Fitting a helical minibinder to the strands of IalB

The binding site on IalB, an invasion protein from Hyphomicrobiales, posed a problem of mixed chemistry. Its strands and loops carried aromatic rings alongside acids, bases and amides, so a binder had to cover greasy surface without stranding polar groups away from water. None of the binders here was made or assayed; all structures and binding effects are predictions.

Target sequence: MIRTALVAACLVLSAQGAVEAANPRSLGQFNDWNAAIYEDGDTQRCFILGEPAAKEPSGLRHGEVFFFVQTGKSGDDTESSFQAGYAFAKDSTVSVTIGDESFRMLTQGSNAWLERLEREPALLAAMRGGRDMVLEARSARGNVTTYRFSLTGVTAASRMLARCDADAVRS

Starting sequence of the 67-residue binder: ESREERIKRRIMKMLEALLEALEEDGVLDERVVRQADRLLQMFPDDPGADELREMFERLIEEFEERQ

Co-folded model of the target and the binder:
Amino acid sequence: MIRTALVAACLVLSAQGAVEAANPRSLGQFNDWNAAIYEDGDTQRCFILGEPAAKEPSGLRHGEVFFFVQTGKSGDDTESSFQAGYAFAKDSTVSVTIGDESFRMLTQGSNAWLERLEREPALLAAMRGGRDMVLEARSARGNVTTYRFSLTGVTAASRMLARCDADAVRS
Amino acid sequence: ESREERIKRRIMKMLEALLEALEEDGVLDERVVRQADRLLQMFPDDPGADELREMFERLIEEFEERQ
Repeated sequence: MIRTALVAACLVLSAQGAVEAANPRSLGQFNDWNAAIYEDGDTQRCFILGEPAAKEPSGLRHGEVFFFVQTGKSGDDTESSFQAGYAFAKDSTVSVTIGDESFRMLTQGSNAWLERLEREPALLAAMRGGRDMVLEARSARGNVTTYRFSLTGVTAASRMLARCDADAVRS
Repeated sequence: ESREERIKRRIMKMLEALLEALEEDGVLDERVVRQADRLLQMFPDDPGADELREMFERLIEEFEERQ
């Protein structure tokens, strides 16, 4: 009776306790800007995530405040978003100022996106060329809030975005 | 805390805020939904995101039933 010996050999091949979960992988931190990559099915996507250097008024509870730029397969396909730790005033907008350039973001809850999606390339270019990005928002409680993001490191961080699908070719 | 763990923690905070906005506003905002879906795709097999994924799916179903 030799039928029982085959079952034990198959169990040795089942070292499958490790789950290969996709997590964002860091591409580096460039001053206040973190670049990362993740896999979305068979594609890779990249993003940069920035934190403000200043939040005003200083006595207000701002919560978590982020600026987020994500791209798909190319550096020209970007989407920017802004998030605060509070709800924005209903139907309010967020103004974005970089030097002489200005942009407007529409709000929903605690989030904001560019009013005009065709302005996304212009926003990223302004971020690469500027020194500071200043956002002004209105909270649902009626406060005017201001955030200054240092743009130091954005050019280096955003170059990682341009490598997202090129990484599949270059590696 | 590694840089990757810090990034993950911040993304999870963003995701939590997006889902709260969907729940509180009672409106299916396309930008909120798209962003939440994108952030969930970063963690397709991560048990730490399972509760948030389930909440997202429940909220979408509830909004669709109201439409």

The binder met the site with two helices. A script made each variant from the incumbent, the best design up to that point, and changes were carried forward only when a variant became the new incumbent.

1. The first variant changed arginine 34 to glutamate and aspartate 45 to glutamate. Arg34, on the second helix, had formed a salt bridge with the target's Glu79, while Asp45, in a loop, had grazed the target's Ala21. Given these changes, the variant was expected to fall short of the incumbent in binding. Glu34 paired with the target's Lys73 but sat near Glu79, and Glu45 brushed the target's Val19. Repulsion from Glu79 may have outweighed the new pairing.

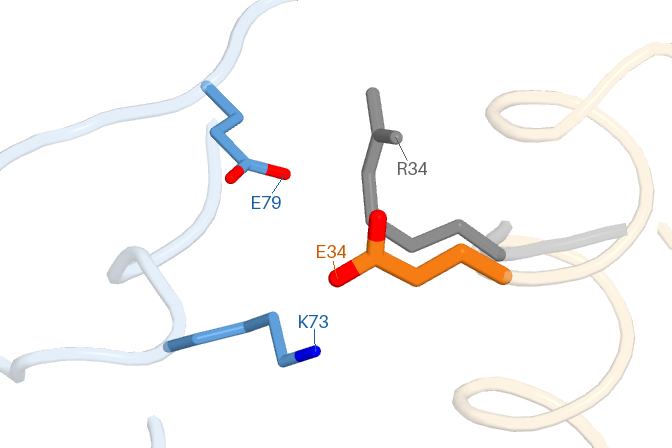
Arginine 34 to glutamate beside the target's Lys73 and Glu79, with the old side chain gray, the new one orange and target residues blue. Dashes in these pictures mark polar contacts in a single prediction; the discussion ignores those that don't recur across predictions.

2. Methionine 42, on the second helix, went to alanine. It had rested against the target's Pro24, Tyr38 and Phe47. With this change, predicted binding appeared greatly diminished, and the binder could not be placed reliably. A methyl group probably left this hydrophobic patch underfilled, with no neighbor making up the difference.

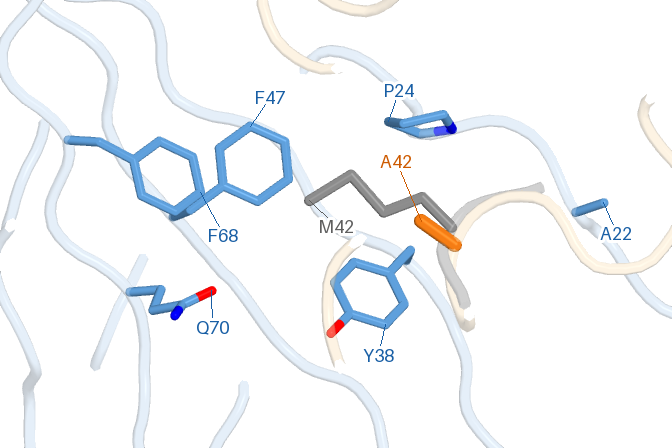
Methionine 42 to alanine, with the target's Pro24, Tyr38 and Phe47.

3. Alanine 17 went to glutamine and leucine 39 to tyrosine. Ala17, on the first helix, had skimmed the target's Gln83 and Ser110; Leu39, on the second, had leaned on the target's Phe68. Modelled binding with the pair worsened sharply, and no dependable complex emerged. Tyrosine may have been too bulky beside Phe68, though neither change was tried alone.

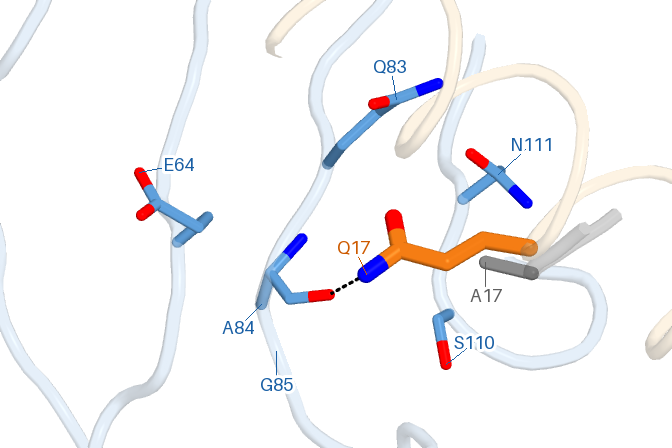
Alanine 17 to glutamine, with the target's Glu64, Gln83 and Ser110.

4. Arginine 6, a first-helix residue in faint contact with the target's Gln29, went to alanine. The variant was expected to roughly equal the incumbent in binding and did not replace it. Ala6 made no lasting contact, suggesting that this position contributed little.

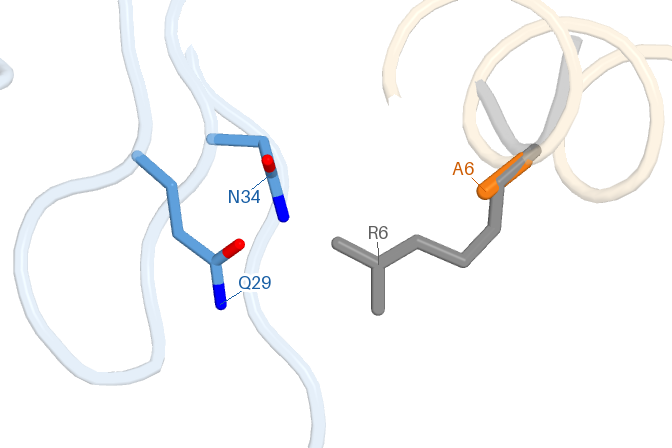
Arginine 6 to alanine, with the target's Gln29 and Asn34.

5. Arginine 3 went to glutamate and methionine 42 to alanine. Arg3, early in the first helix, had lain against the target's Ser26 and Gln29, and Met42 against its Pro24, Tyr38 and Phe47. In the presence of both changes, predicted binding appeared diminished. Glu3 hydrogen-bonded to the target's Ser26 and Asn34, and the binder's Arg9 paired with the target's Glu64, but Ala42 reached only Tyr38. The polar gains apparently did not repay the lost hydrophobic cover.

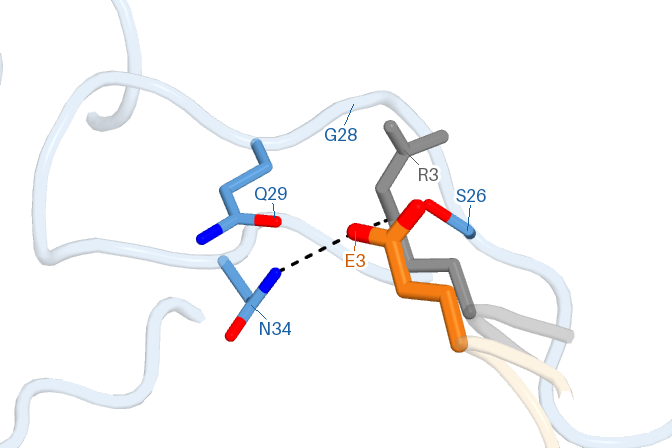
Arginine 3 to glutamate, with the target's Ser26, Gln29 and Asn34.

6. Arginine 31 went to phenylalanine and leucine 39 to aspartate, both on the second helix. Arg31 had lain on the target's Trp113 and hydrogen-bonded to its Leu114 backbone; Leu39 had touched its Phe68. Computed binding worsened greatly, leaving the binder's position uncertain. Phenylalanine cannot make that hydrogen bond, and aspartate would put a charge against a ring, so either could have been responsible.

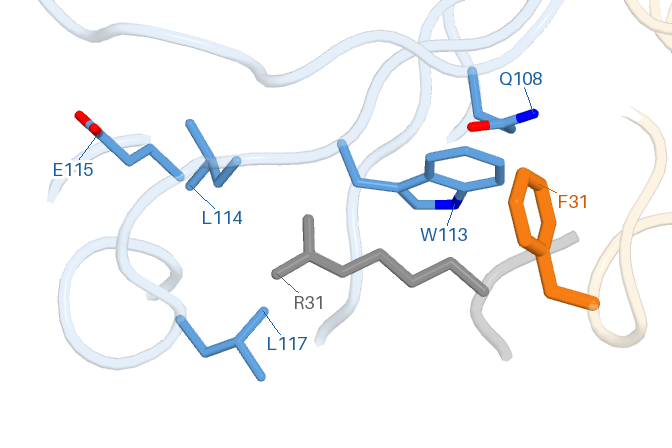
Arginine 31 to phenylalanine, overlaid on the earlier design's pose, with the target's Trp113 and Leu114.

7. Lysine 8 went to glutamine and methionine 42 to alanine. Lys8, on the first helix, had no consistent partner, whereas Met42 had covered the target's Pro24, Tyr38 and Phe47. Given these changes, the variant was expected to fall far short of the incumbent. Gln8 reached Pro24, and Ala42 kept Tyr38 and made a backbone hydrogen bond to the target's Asn23. However, Ala42 missed Phe47 and the binder's Leu39 left the target's Phe68, so the aromatic patch again seemed poorly covered.

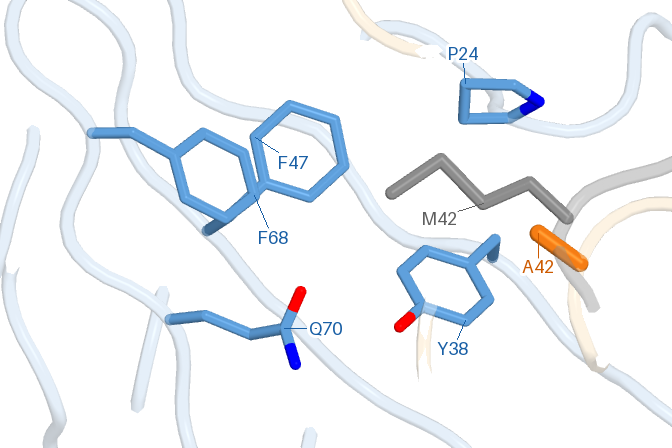
Methionine 42 to alanine, with the target's Pro24, Tyr38, Phe47 and Phe68.

8. Alanine 17 went to methionine and aspartate 25 to lysine. Ala17 had grazed the target's Gln83 and Ser110, and Asp25, ending the first helix, had hydrogen-bonded to its Gln108. With these changes, modelled binding appeared diminished. Met17 settled against the target's Gln83 and Gly85, while Lys25 only brushed its Gln108 and Gly109. The lost hydrogen bond was a plausible cause, though not an isolated one.

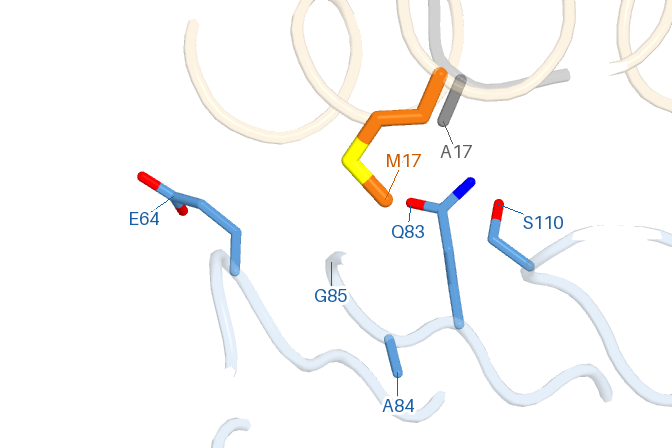
Alanine 17 to methionine, with the target's Gln83 and Gly85.

9. Leucine 18 went to proline and phenylalanine 43 to valine. Leu18, within the first helix, had touched the target's Asn111 and Trp113; Phe43, just beyond the second, had rested on its Pro24. Predicted binding worsened sharply, with no trustworthy placement of the binder. Proline lacks the amide hydrogen that a helix relies on, and valine offers no ring to Pro24, so both were suspects.

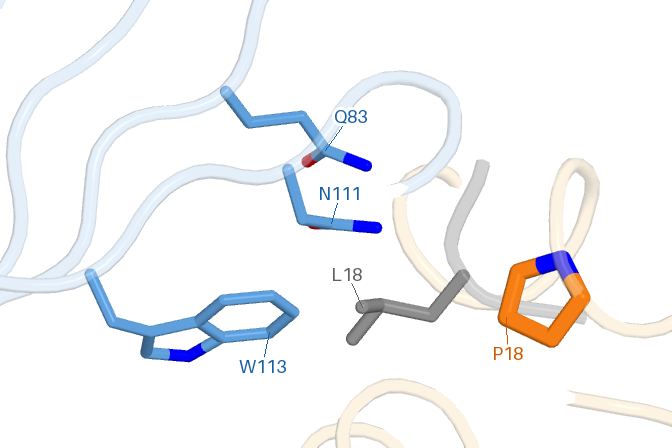
Leucine 18 to proline, with the target's Asn111 and Trp113.

10. Alanine 17, at the fringe of the target's Gln83 and Ser110, went to arginine. Given this change, the variant was expected to surpass the incumbent in binding, and it took over. Arg17 hydrogen-bonded to the target's Gln83 and Glu64 backbone, and the binder's Lys13 gained contact with the target's Phe66. A long side chain tipped with hydrogen-bond donors probably reached polar partners that alanine could not.

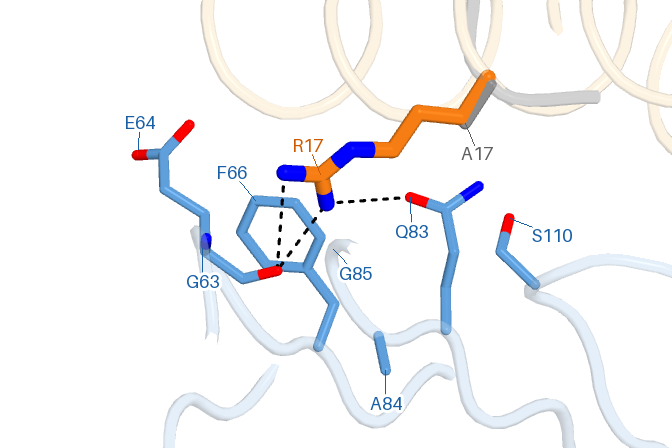
Alanine 17 to arginine, with the target's Glu64, Phe66 and Gln83.

11. Isoleucine 11 went to phenylalanine and phenylalanine 43 to tyrosine. Ile11, on the first helix, had touched the target's Phe47, and Phe43 its Pro24. In their presence, predicted binding appeared greatly diminished. Phe11 spread across the target's Phe47, Leu49 and Phe68, and Tyr43 met its Asn23 and Pro24, but the binder's Glu4 and Ile7 lost contacts. The rigid ring at 11 may have shifted the helix, although the tyrosine could also have mattered.

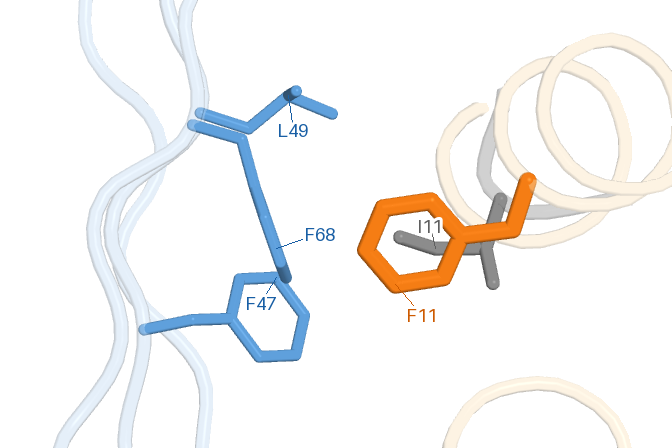
Isoleucine 11 to phenylalanine, with the target's Phe47, Leu49 and Phe68.

12. Phenylalanine 43, the loop residue against the target's Pro24, went to aspartate. Computed binding with this change worsened greatly. Asp43 merely skimmed the target's Ala22 and Asn23, and the binder's Met42 also lost Pro24. A small, charged group was probably a poor substitute for a ring against proline's hydrocarbon face.

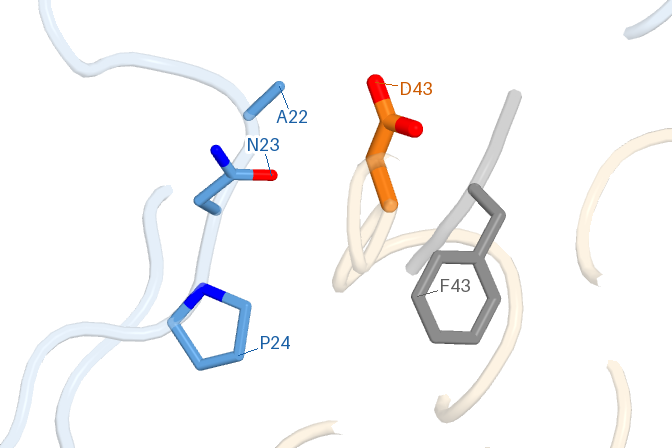
Phenylalanine 43 to aspartate, with the target's Ala22, Asn23 and Pro24.

13. Isoleucine 7, which had met the target's Asn34 and Phe47 from the first helix, went to proline. The variant was expected to bind far more weakly than the incumbent. Pro7 only grazed Asn34, and the binder's Glu4 lost the target's Arg25 and Ser26, including a backbone hydrogen bond. Proline likely distorted the helix as well as uncovering Phe47.

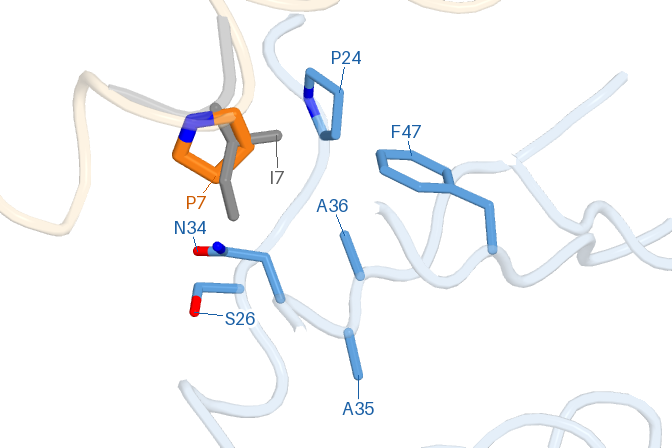
Isoleucine 7 to proline, with the target's Ser26, Asn34 and Phe47.

14. Valine 27 went to proline, arginine 38 to phenylalanine and methionine 42 to alanine. Val27, between the helices, had no regular partner. Arg38, on the second helix, had paired with the target's Glu79 but sat near its like-charged Arg45; Met42 had covered the target's Pro24, Tyr38 and Phe47. With all three changes, predicted binding appeared enhanced, and this became the incumbent. Phe38 nestled among the target's Tyr38, Arg45, Phe47, Phe68 and Gln70, while Ala42 touched Tyr38 and Pro27 stayed clear of the target. The ring plausibly relieved repulsion and replaced methionine's cover, which would explain why alanine was now tolerated, but the credit could not be divided.

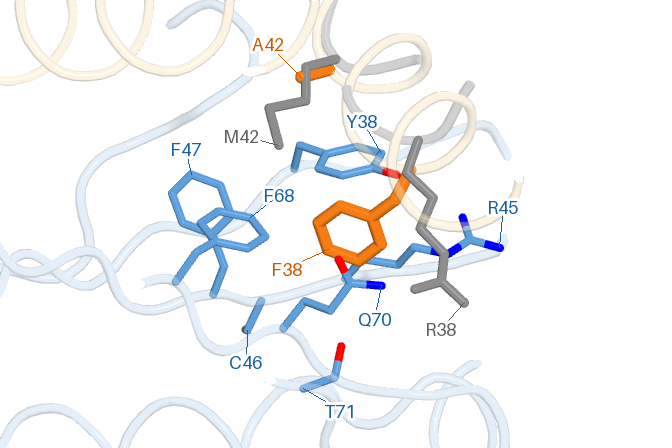
Arginine 38 to phenylalanine and methionine 42 to alanine, with the target's Tyr38, Arg45, Phe47, Phe68 and Gln70.

15. Phenylalanine 43, still against the target's Pro24, went to tyrosine. Modelled binding with this change worsened sharply, and the binder had no reliable placement. Only a hydroxyl had been added, and the contacts offered no explanation.

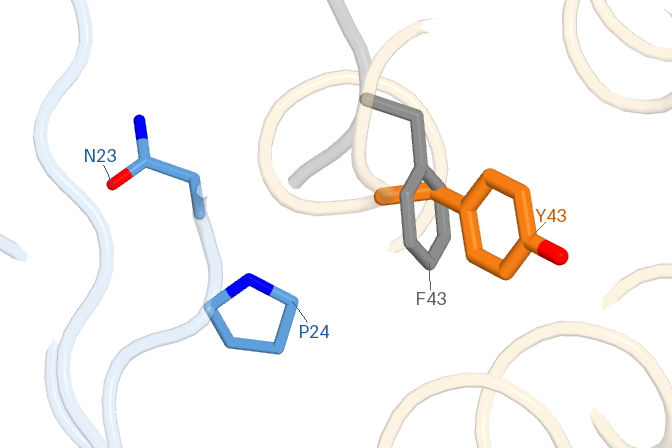
Phenylalanine 43 to tyrosine, overlaid on the earlier design's pose, with the target's Asn23 and Pro24.

16. Phenylalanine 38 went to leucine and alanine 42 to valine. Phe38 had sat among the target's Tyr38, Arg45, Phe47, Phe68 and Gln70, and Ala42 beside that tyrosine. Given these changes, the variant was expected to fall far short of the incumbent. Leu38 left the rings for the target's Glu79 and a backbone hydrogen bond to Gln70, while Val42 touched Tyr38 and Phe47. Two medium aliphatic side chains apparently fitted less well than a ring beside a methyl.

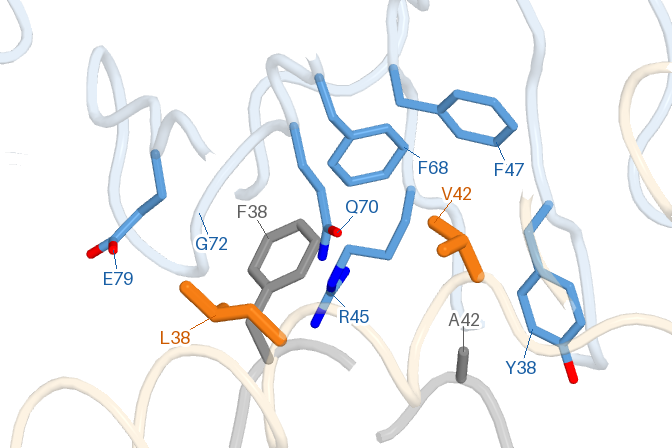
Phenylalanine 38 to leucine and alanine 42 to valine, with the target's Tyr38, Phe47, Gln70 and Glu79.

17. Isoleucine 11 went to methionine and phenylalanine 43 to tyrosine. Ile11 had touched the target's Phe47, and Phe43 its Pro24. In the presence of both, predicted binding appeared enhanced, and the variant became the incumbent. Met11 kept Phe47, Tyr43 met the target's Asn23 and Pro24, and the binder's Ala42 reached Pro24. Since the tyrosine alone had fared badly on the same incumbent, Met11 made the difference in its company. Methionine's flexibility may have eased the fit, but the contacts did not show how.

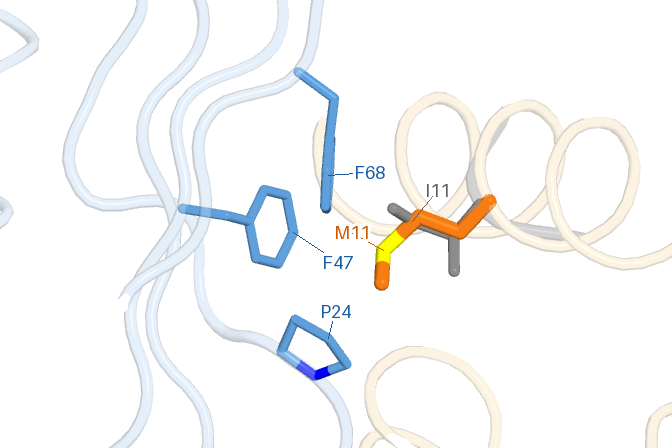
Isoleucine 11 to methionine, with the target's Pro24, Phe47 and Phe68.

That variant was the best overall and was predicted to bind far better than the start, with a confidently modelled interface. It carried Met11, Arg17, Pro27, Phe38, Ala42 and Tyr43.

Final sequence: ESREERIKRRMMKMLERLLEALEEDGPLDERVVRQADFLLQAYPDDPGADELREMFERLIEEFEERQ

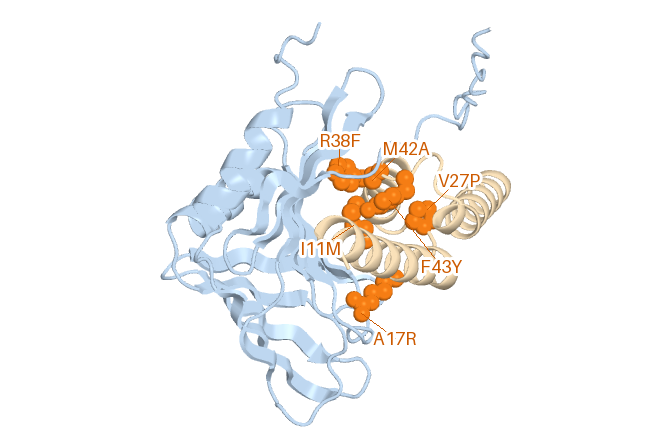
The whole final complex, with the target pale blue, the binder pale orange and the side chains that differ from the start as orange spheres.

The predictions favored hydrophobic cover over the target's Tyr38, Phe47, Phe66 and Phe68, supplied by the binder's Ile7, Met11, Met14, Phe38 and Leu39. Alanine at binder position 42 was favored only alongside Phe38 and Pro27; with arginine at 38, methionine did better. The target's Pro24 suited a ring at binder position 43, though tyrosine there succeeded only with Met11. The binder's Leu18 and Arg31 lay against the target's Trp113.

Around that core, the predictions favored a long hydrogen-bond donor at binder position 17, toward the target's Gln83 and Glu64 backbone, and the best design kept Arg10 and Arg34 opposite the target's Glu51 and Glu79. They argued against proline within the first helix and an acid at binder position 43. Less certainly, because other changes came along, they also disfavored an acid at 34, phenylalanine at 11, lysine at 25, leucine at 38, and tyrosine or aspartate at 39.